# Editing a minibinder against a bacterial rhodanese-related sulfurtransferase

Target, a bacterial rhodanese-related sulfurtransferase (possibly one domain of it): MVGSAIGRLEVWYAAECNGEWEHTYGIVIETLDNPGWRLRVDLAETTLRDVAFTAVNRETSPQDWIDCRVKDGSFQGCGGAGNLEEIITIFLGWAESYRGK

Starting binder, 85 residues: QSRLDRLEAELERLAREYAGTRYLYFLRYQLLRVRLANAERRAAGGGDDAERARERARRIREEFEIVFPGVDREEALRLYEEIRR

The site spans several target strands and two loop segments, D33 to P35 and P62 to Q63. It mixes charged residues, including D33, R38 and E59, with nonpolar ones such as L32 and W65.

In the starting complex, binder loop residues A19 and G20 lie along target E59 to S61. The binder's helix 2 faces target N34, E59, P62 and W65, while helix 3 covers target T31 to N34 and reaches R38 and W65.

All structures and binding effects described here are computed predictions, not measurements. Each step applies script-chosen edits to the parent, the best design so far, and is compared with it.

## Step 1: R28->E / R56->M / E62->Q

With R28->E / R56->M / E62->Q, the design is expected to be a much weaker binder, and it cannot be placed reliably on the target. In the parent, binder R28 forms a salt bridge with target E59, and binder R56 forms one with target D33. Glutamate brings a like charge toward E59, and methionine offers D33 no charge. These changes plausibly outweigh any relief from neutralizing binder E62 near target E30. The starting design remains the parent.

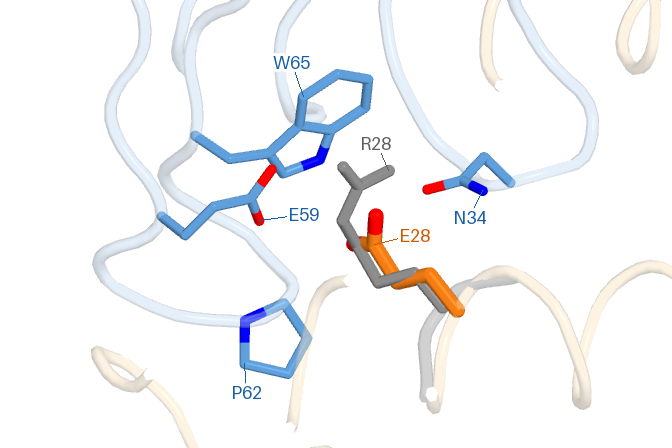
R28->E laid onto the parent's pose near target N34, E59 and W65, with the old side chain gray, the new one orange and target residues blue. Throughout, dashed lines are the polar contacts of just the one model drawn; some don't hold up in repeat predictions, and the text doesn't count them.

## Step 2: E63->Y

E63->Y alone is expected to give a much weaker binder. The parent's E63, on helix 3, lies against target L32 and D33 and hydrogen bonds to the backbone of target D33 and N34. A carboxylate suits backbone NH groups, and a bulky phenol probably cannot reproduce that fit. No dependable pose emerges, and E63 stays.

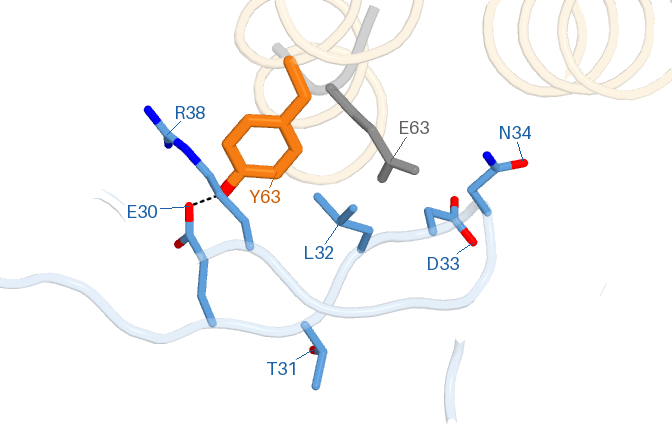
E63->Y beside target L32, D33 and N34.

## Step 3: A19->K / R59->Y / E63->P

A much weaker binder is expected from A19->K / R59->Y / E63->P, with its placement uncertain. In the parent, A19 rests on target S61 and R59 hydrogen bonds to the backbone of target T31. Proline removes the binder's E63 carboxylate and may also distort helix 3. Losing E63 could be enough, as step 2 suggests, but the edits cannot be separated, and none is kept.

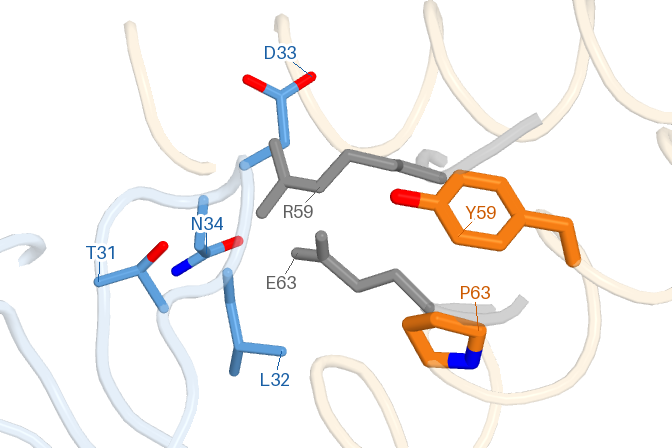
E63->P and R59->Y near target T31 to N34.

## Step 4: Y25->Q / R56->A / I66->F

The Y25->Q / R56->A / I66->F variant is expected to be a much weaker binder and has no well-defined docking position. It replaces the binder ring lying against target E59, removes the salt bridge to target D33, and enlarges the residue touching target R38. This step cannot tell which matters most. The parent stands.

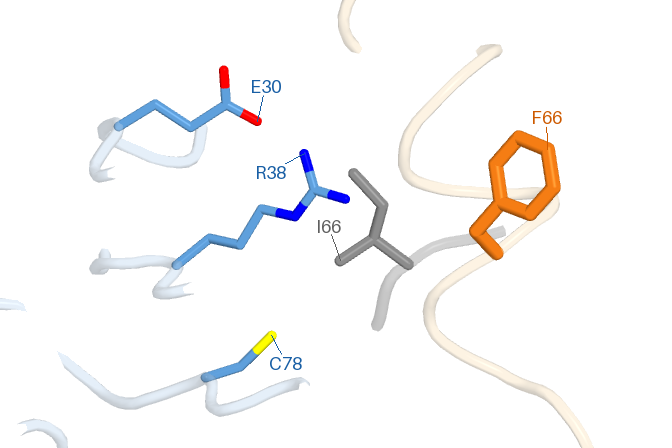
I66->F laid onto the parent's pose near target E30, R38 and C78.

## Step 5: R16->M / Y25->N / L32->H

R16->M / Y25->N / L32->H is expected to make a weaker binder. Binder M16 contacts target P62 and Q63, where arginine only grazed P62. Binder N25 still touches target E59 and adds a hydrogen bond to it, while binder H32 remains marginal. However, binder R28 loses its salt bridge with target E59, which may cost more than the new contacts supply. The edits are dropped.

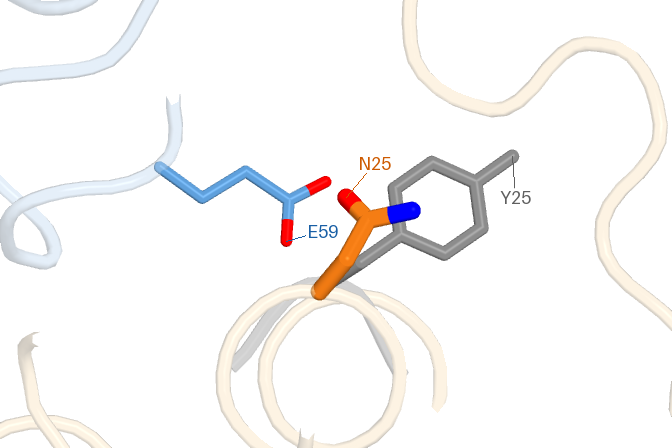
Y25->N next to target E59.

## Step 6: R16->E

With R16->E, the design is expected to be a stronger binder. On helix 1, the old arginine only brushes target P62, whereas glutamate lies against that proline and hydrogen bonds to target Q63. The shorter side chain seems better matched to this loop, with a carboxylate able to accept a hydrogen bond. This variant becomes the parent.

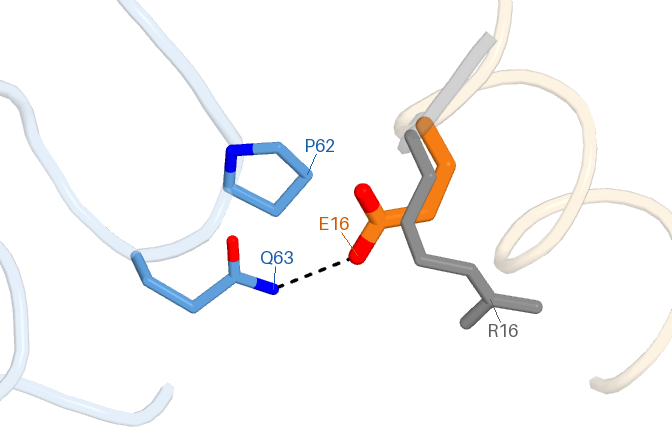
R16->E beside target P62 and Q63.

## Step 7: D5->E / E63->D / L79->F

A weaker binder is expected after D5->E / E63->D / L79->F. Binder positions 5 and 79 make no lasting target contact before or after. Binder D63 keeps glutamate's contacts, including the hydrogen bonds to the target backbone. Nearby, binder R59 gains a salt bridge with target D33, and binder I66 replaces V67 against target L32. The shorter acid may shift helix 3, but the contacts do not clearly explain the decline. The parent is retained.

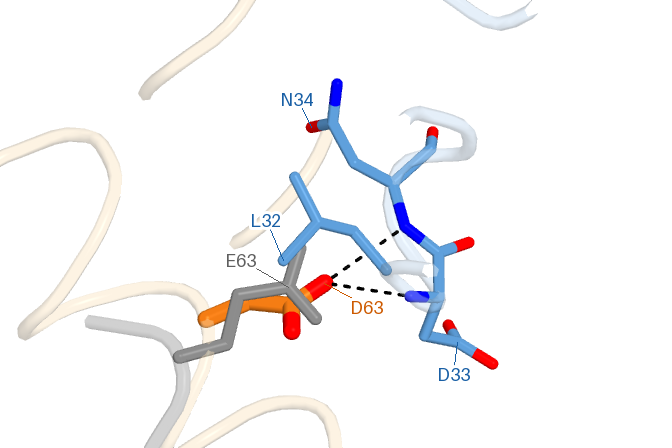
E63->D beside target L32, D33 and N34.

## Step 8: I66->F

I66->F is expected to bind about as well as the parent. Isoleucine touches only target R38, while phenylalanine also reaches target Q76, G77 and C78, and its backbone hydrogen bonds to target R69. Binder E62 gains a salt bridge with target R38, binder V67 meets target C78, and binder P69 meets target R69. The broader interface brings no clear predicted benefit, so the edit is not adopted here.

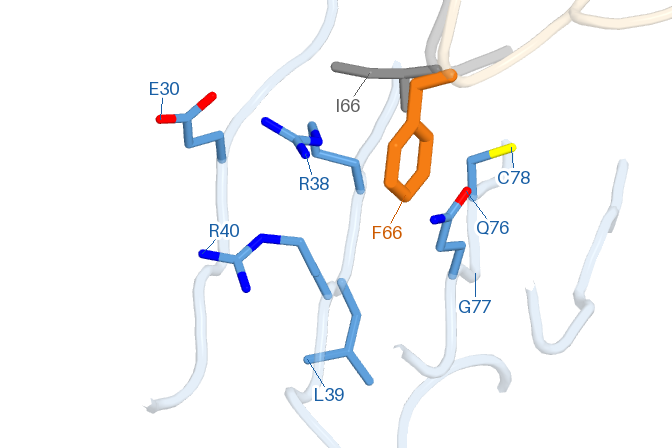
I66->F among target R38, Q76, G77 and C78.

## Step 9: A15->K / Y25->H / I60->D

A15->K / Y25->H / I60->D is expected to produce a much weaker binder, with no trustworthy pose. The parent's A15 sits at the edge of target P62, Y25 lies against target E59, and I60 against target D33. Putting an aspartate next to D33 suggests charge repulsion, although the other edits may contribute. All are discarded.

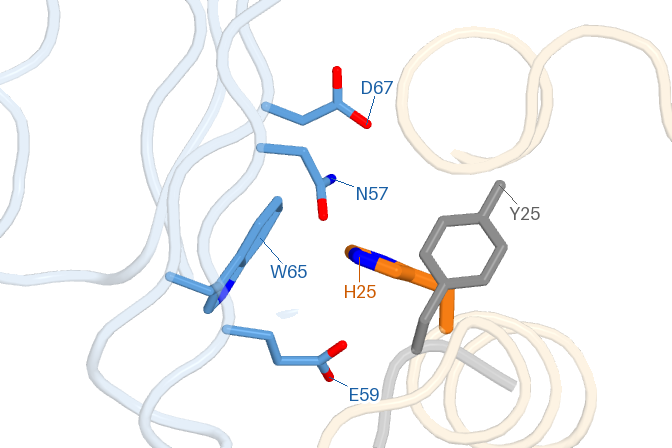
Y25->H near target E59, W65 and D67.

## Step 10: E62->Y

The single edit E62->Y is expected to leave a much weaker binder. Binder E62 has no persistent target contact in this parent, and tyrosine adds a hydrogen bond to target R38. Meanwhile, neighboring binder E63 loses its hydrogen bond to the backbone of target N34. The ring may gain its contact by disturbing a more valuable one. E62 stays.

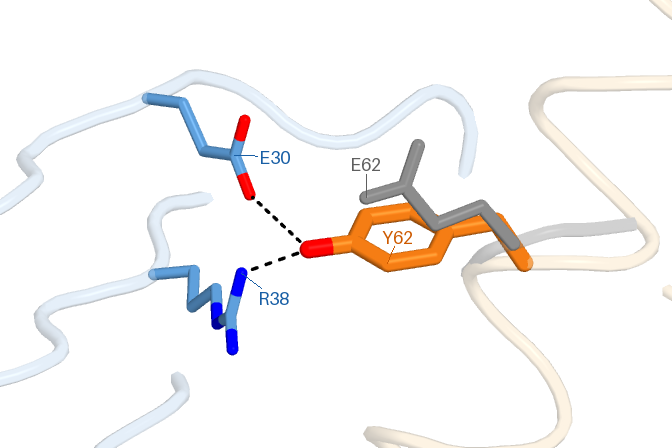
E62->Y near target E30 and R38.

## Step 11: I66->Y

With I66->Y, a weaker binder is expected. Tyrosine keeps the contact with target R38 and adds a hydrogen bond to it, but does not settle against target Q76 to C78 as phenylalanine did. Since phenylalanine is tolerated, the hydroxyl is a likelier obstacle than the ring. The parent is unchanged.

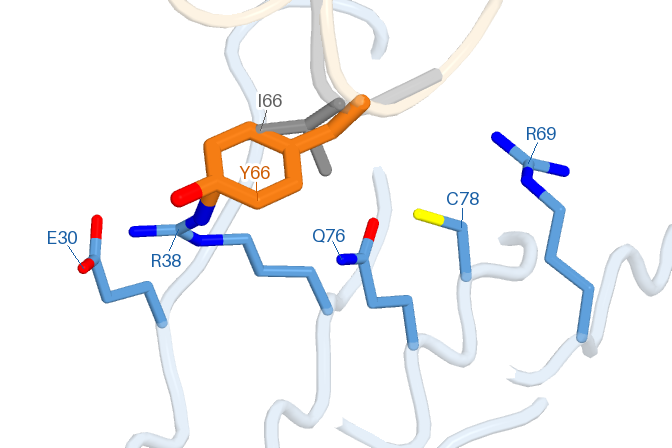
I66->Y near target R38, Q76 and C78.

## Step 12: N38->E / I66->F / L77->E

The N38->E / I66->F / L77->E design is expected to be a stronger binder. Binder F66 again lies against target R38 and Q76 to C78, with a backbone hydrogen bond to target R69. Binder V67 and P69 regain their step 8 contacts, and binder G20 gains a backbone hydrogen bond with target E59.

Binder positions 38 and 77, on helices 2 and 4, have no steady contact with the target before or after. Yet I66->F alone made little difference, so one or both glutamates appear to contribute, perhaps through overall charge or the binder's own fold. The contacts do not settle this. All three edits pass into the new parent.

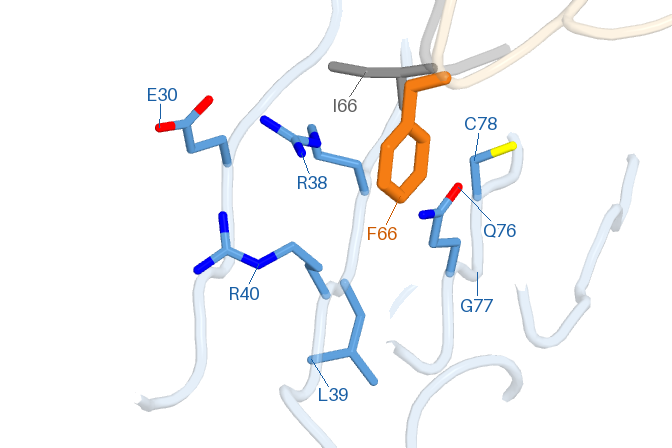
I66->F beside target R38 and Q76 to C78.

## Step 13: Y25->K / R28->Q / F66->R

Y25->K / R28->Q / F66->R is expected to yield a much weaker binder whose position is unresolved. Glutamine cannot keep binder R28's salt bridge with target E59, and lysine removes the ring beside that acid. Arginine at binder position 66 puts a positive charge where phenylalanine lay against target R38. Any of these could be harmful, and none is carried forward.

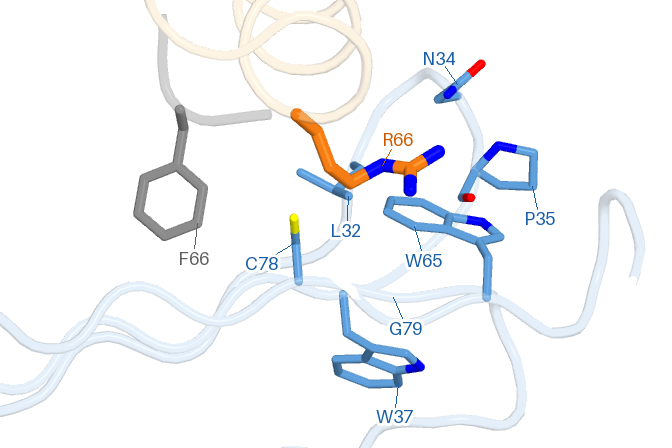
F66->R laid onto the parent's pose near target L32, W65 and C78.

## Step 14: A15->V / L24->H / F68->Y

After A15->V / L24->H / F68->Y, the design is expected to be a much weaker binder. Binder V15 touches target P62 as alanine did, and binder position 68 still only skims target N34. Binder H24 gains a hydrogen bond to target E59 but gives up leucine's contact with target P62. Hydrogen bonds also vanish from binder E16 to target Q63 and from binder R35 to the target N34 backbone, though binder R28 gains one to N34. A poorer fit around the P62 loop is a plausible cause. The parent stands.

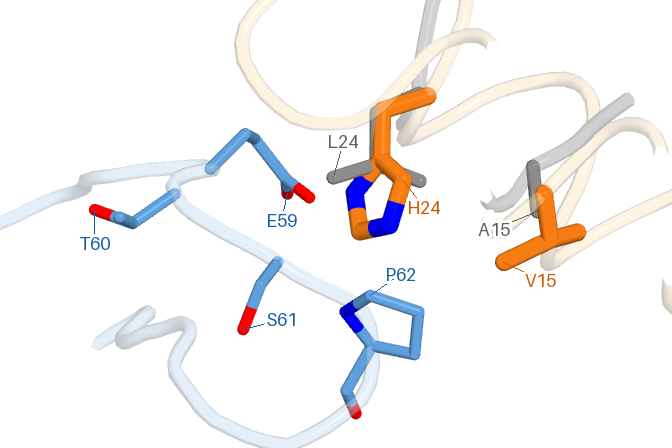
L24->H and A15->V along target E59 to P62.

## Step 15: L24->F / Y25->F / I60->V

A much weaker binder is expected from L24->F / Y25->F / I60->V, and no reliable complex is obtained. Phenylalanine may be too bulky for binder L24's place against target E59, S61 and P62. The other edits remove a hydroxyl near target E59 and trim the side chain against target D33. Their separate effects are unknown, and the set is dropped.

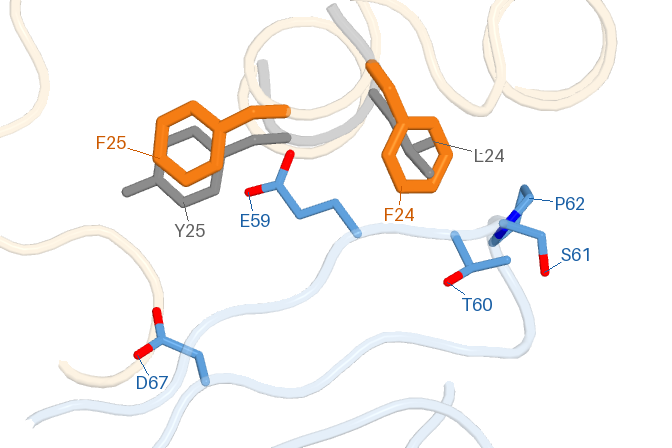
L24->F and Y25->F near target E59 to P62.

## Step 16: G20->E / L32->D / R59->K

G20->E / L32->D / R59->K is expected to give a much weaker binder, without a settled pose. The parent's G20 pairs its backbone with target E59 and T60, an arrangement that may need glycine's flexibility. Binder L32 only grazes target D33, but aspartate there would bring two acids together. Binder R59 has just a faint contact with target T31 to lose. No edit is kept.

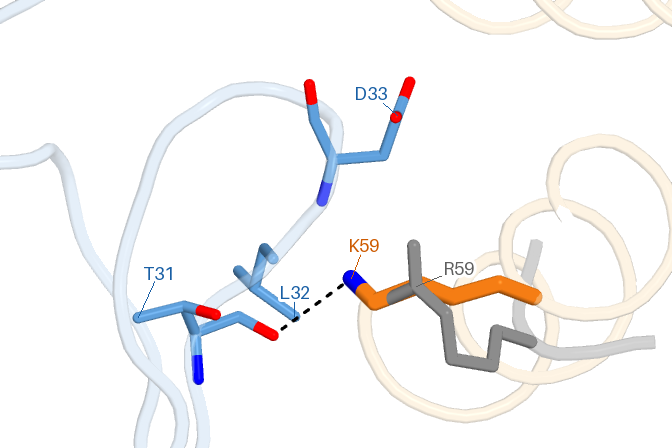
R59->K near target T31, L32 and D33.

## Step 17: E63->R

With E63->R, the expectation is a much weaker binder that cannot be docked with confidence. Arginine might seem suited to nearby target D33, but binder E63 hydrogen bonds to the backbone of target D33 and N34. Those groups probably need an acceptor, which arginine's side chain does not supply. E63 is retained.

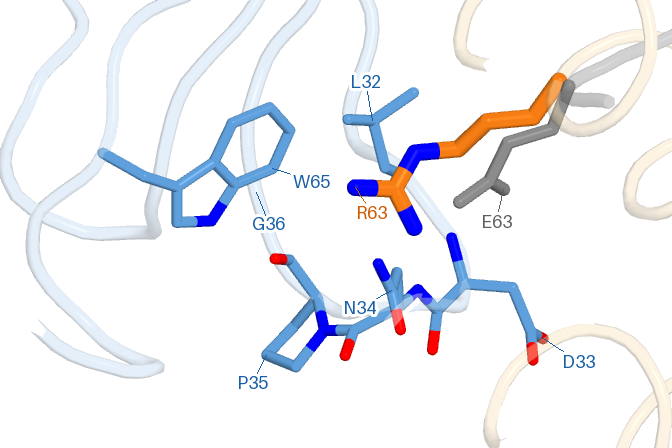
E63->R laid onto the parent's pose near target L32 to P35.

## Step 18: R56->F

R56->F is expected to make a much weaker binder, again with uncertain placement. Phenylalanine offers neither charge nor a hydrogen bond to replace binder R56's salt bridge with target D33. As a lone edit, it points to this pairing as important. R56 stays.

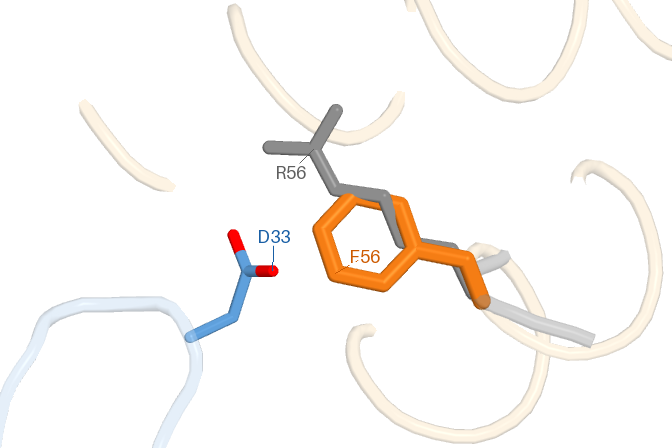
R56->F laid onto the parent's pose beside target D33.

## Step 19: R56->H

A weaker binder is expected with R56->H. Histidine touches and hydrogen bonds to target D33, but the salt bridge is gone. Binder R35 also loses its hydrogen bond to the target N34 backbone, while binder R28 gains one to N34. A polar partner seems to replace arginine in part, which would explain the smaller loss than with phenylalanine. The parent is kept.

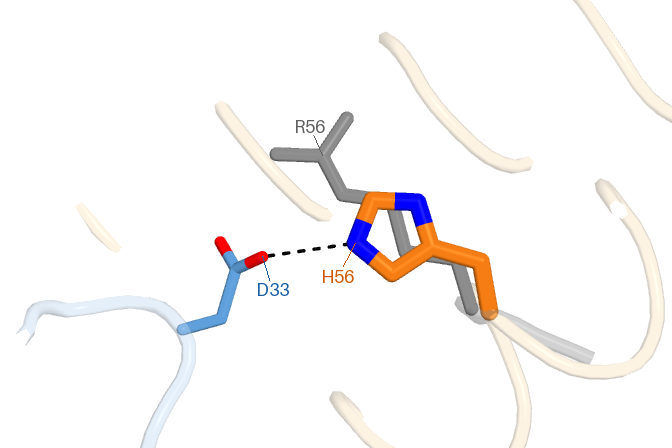
R56->H beside target D33.

## The resulting design

The best design comes from step 12 and carries R16->E / N38->E / I66->F / L77->E. It is expected to be a stronger binder than the start, and its interface is predicted with confidence.

Final sequence: QSRLDRLEAELERLAEEYAGTRYLYFLRYQLLRVRLAEAERRAAGGGDDAERARERARRIREEFEFVFPGVDREEAERLYEEIRR

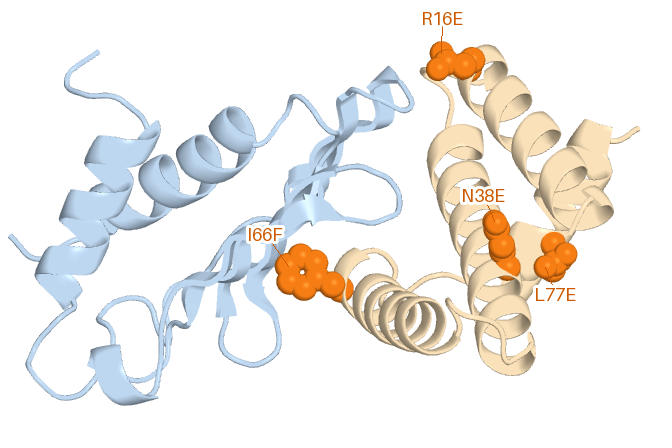
The whole final complex, with the target pale blue, the binder pale orange and side chains that differ from the start as orange spheres.

## What this target wants from a binder

The predictions favor addressing the target's D33 and N34 loop in two ways: glutamate at binder position 63 for its backbone, and arginine at 56 for the D33 side chain. Single edits support both choices. Binder R35 and I60 complete this patch.

At target P62 and Q63, the predictions favor glutamate over arginine at binder position 16. Along target E59 to P62, they favor keeping binder G20 for backbone pairing, L24 and Y25 for close packing, and R28 for the salt bridge, although these were changed only in combinations.

Against target R38 and Q76 to C78, binder position 66 accommodates phenylalanine or isoleucine better than tyrosine, with binder V67 covering target L32 and W65 alongside. Phenylalanine's predicted gain appears only together with binder E38 and E77, away from the interface.

The predictions argue against tyrosine at binder positions 62, 63 and 66, arginine at 63, and losing the positive charge at 56. Less directly, they discourage acids facing target D33 or E59 from binder positions 28, 32 and 60. Several variants with a new hydrogen bond are expected to be weaker binders, so an added contact is best judged alongside what it displaces.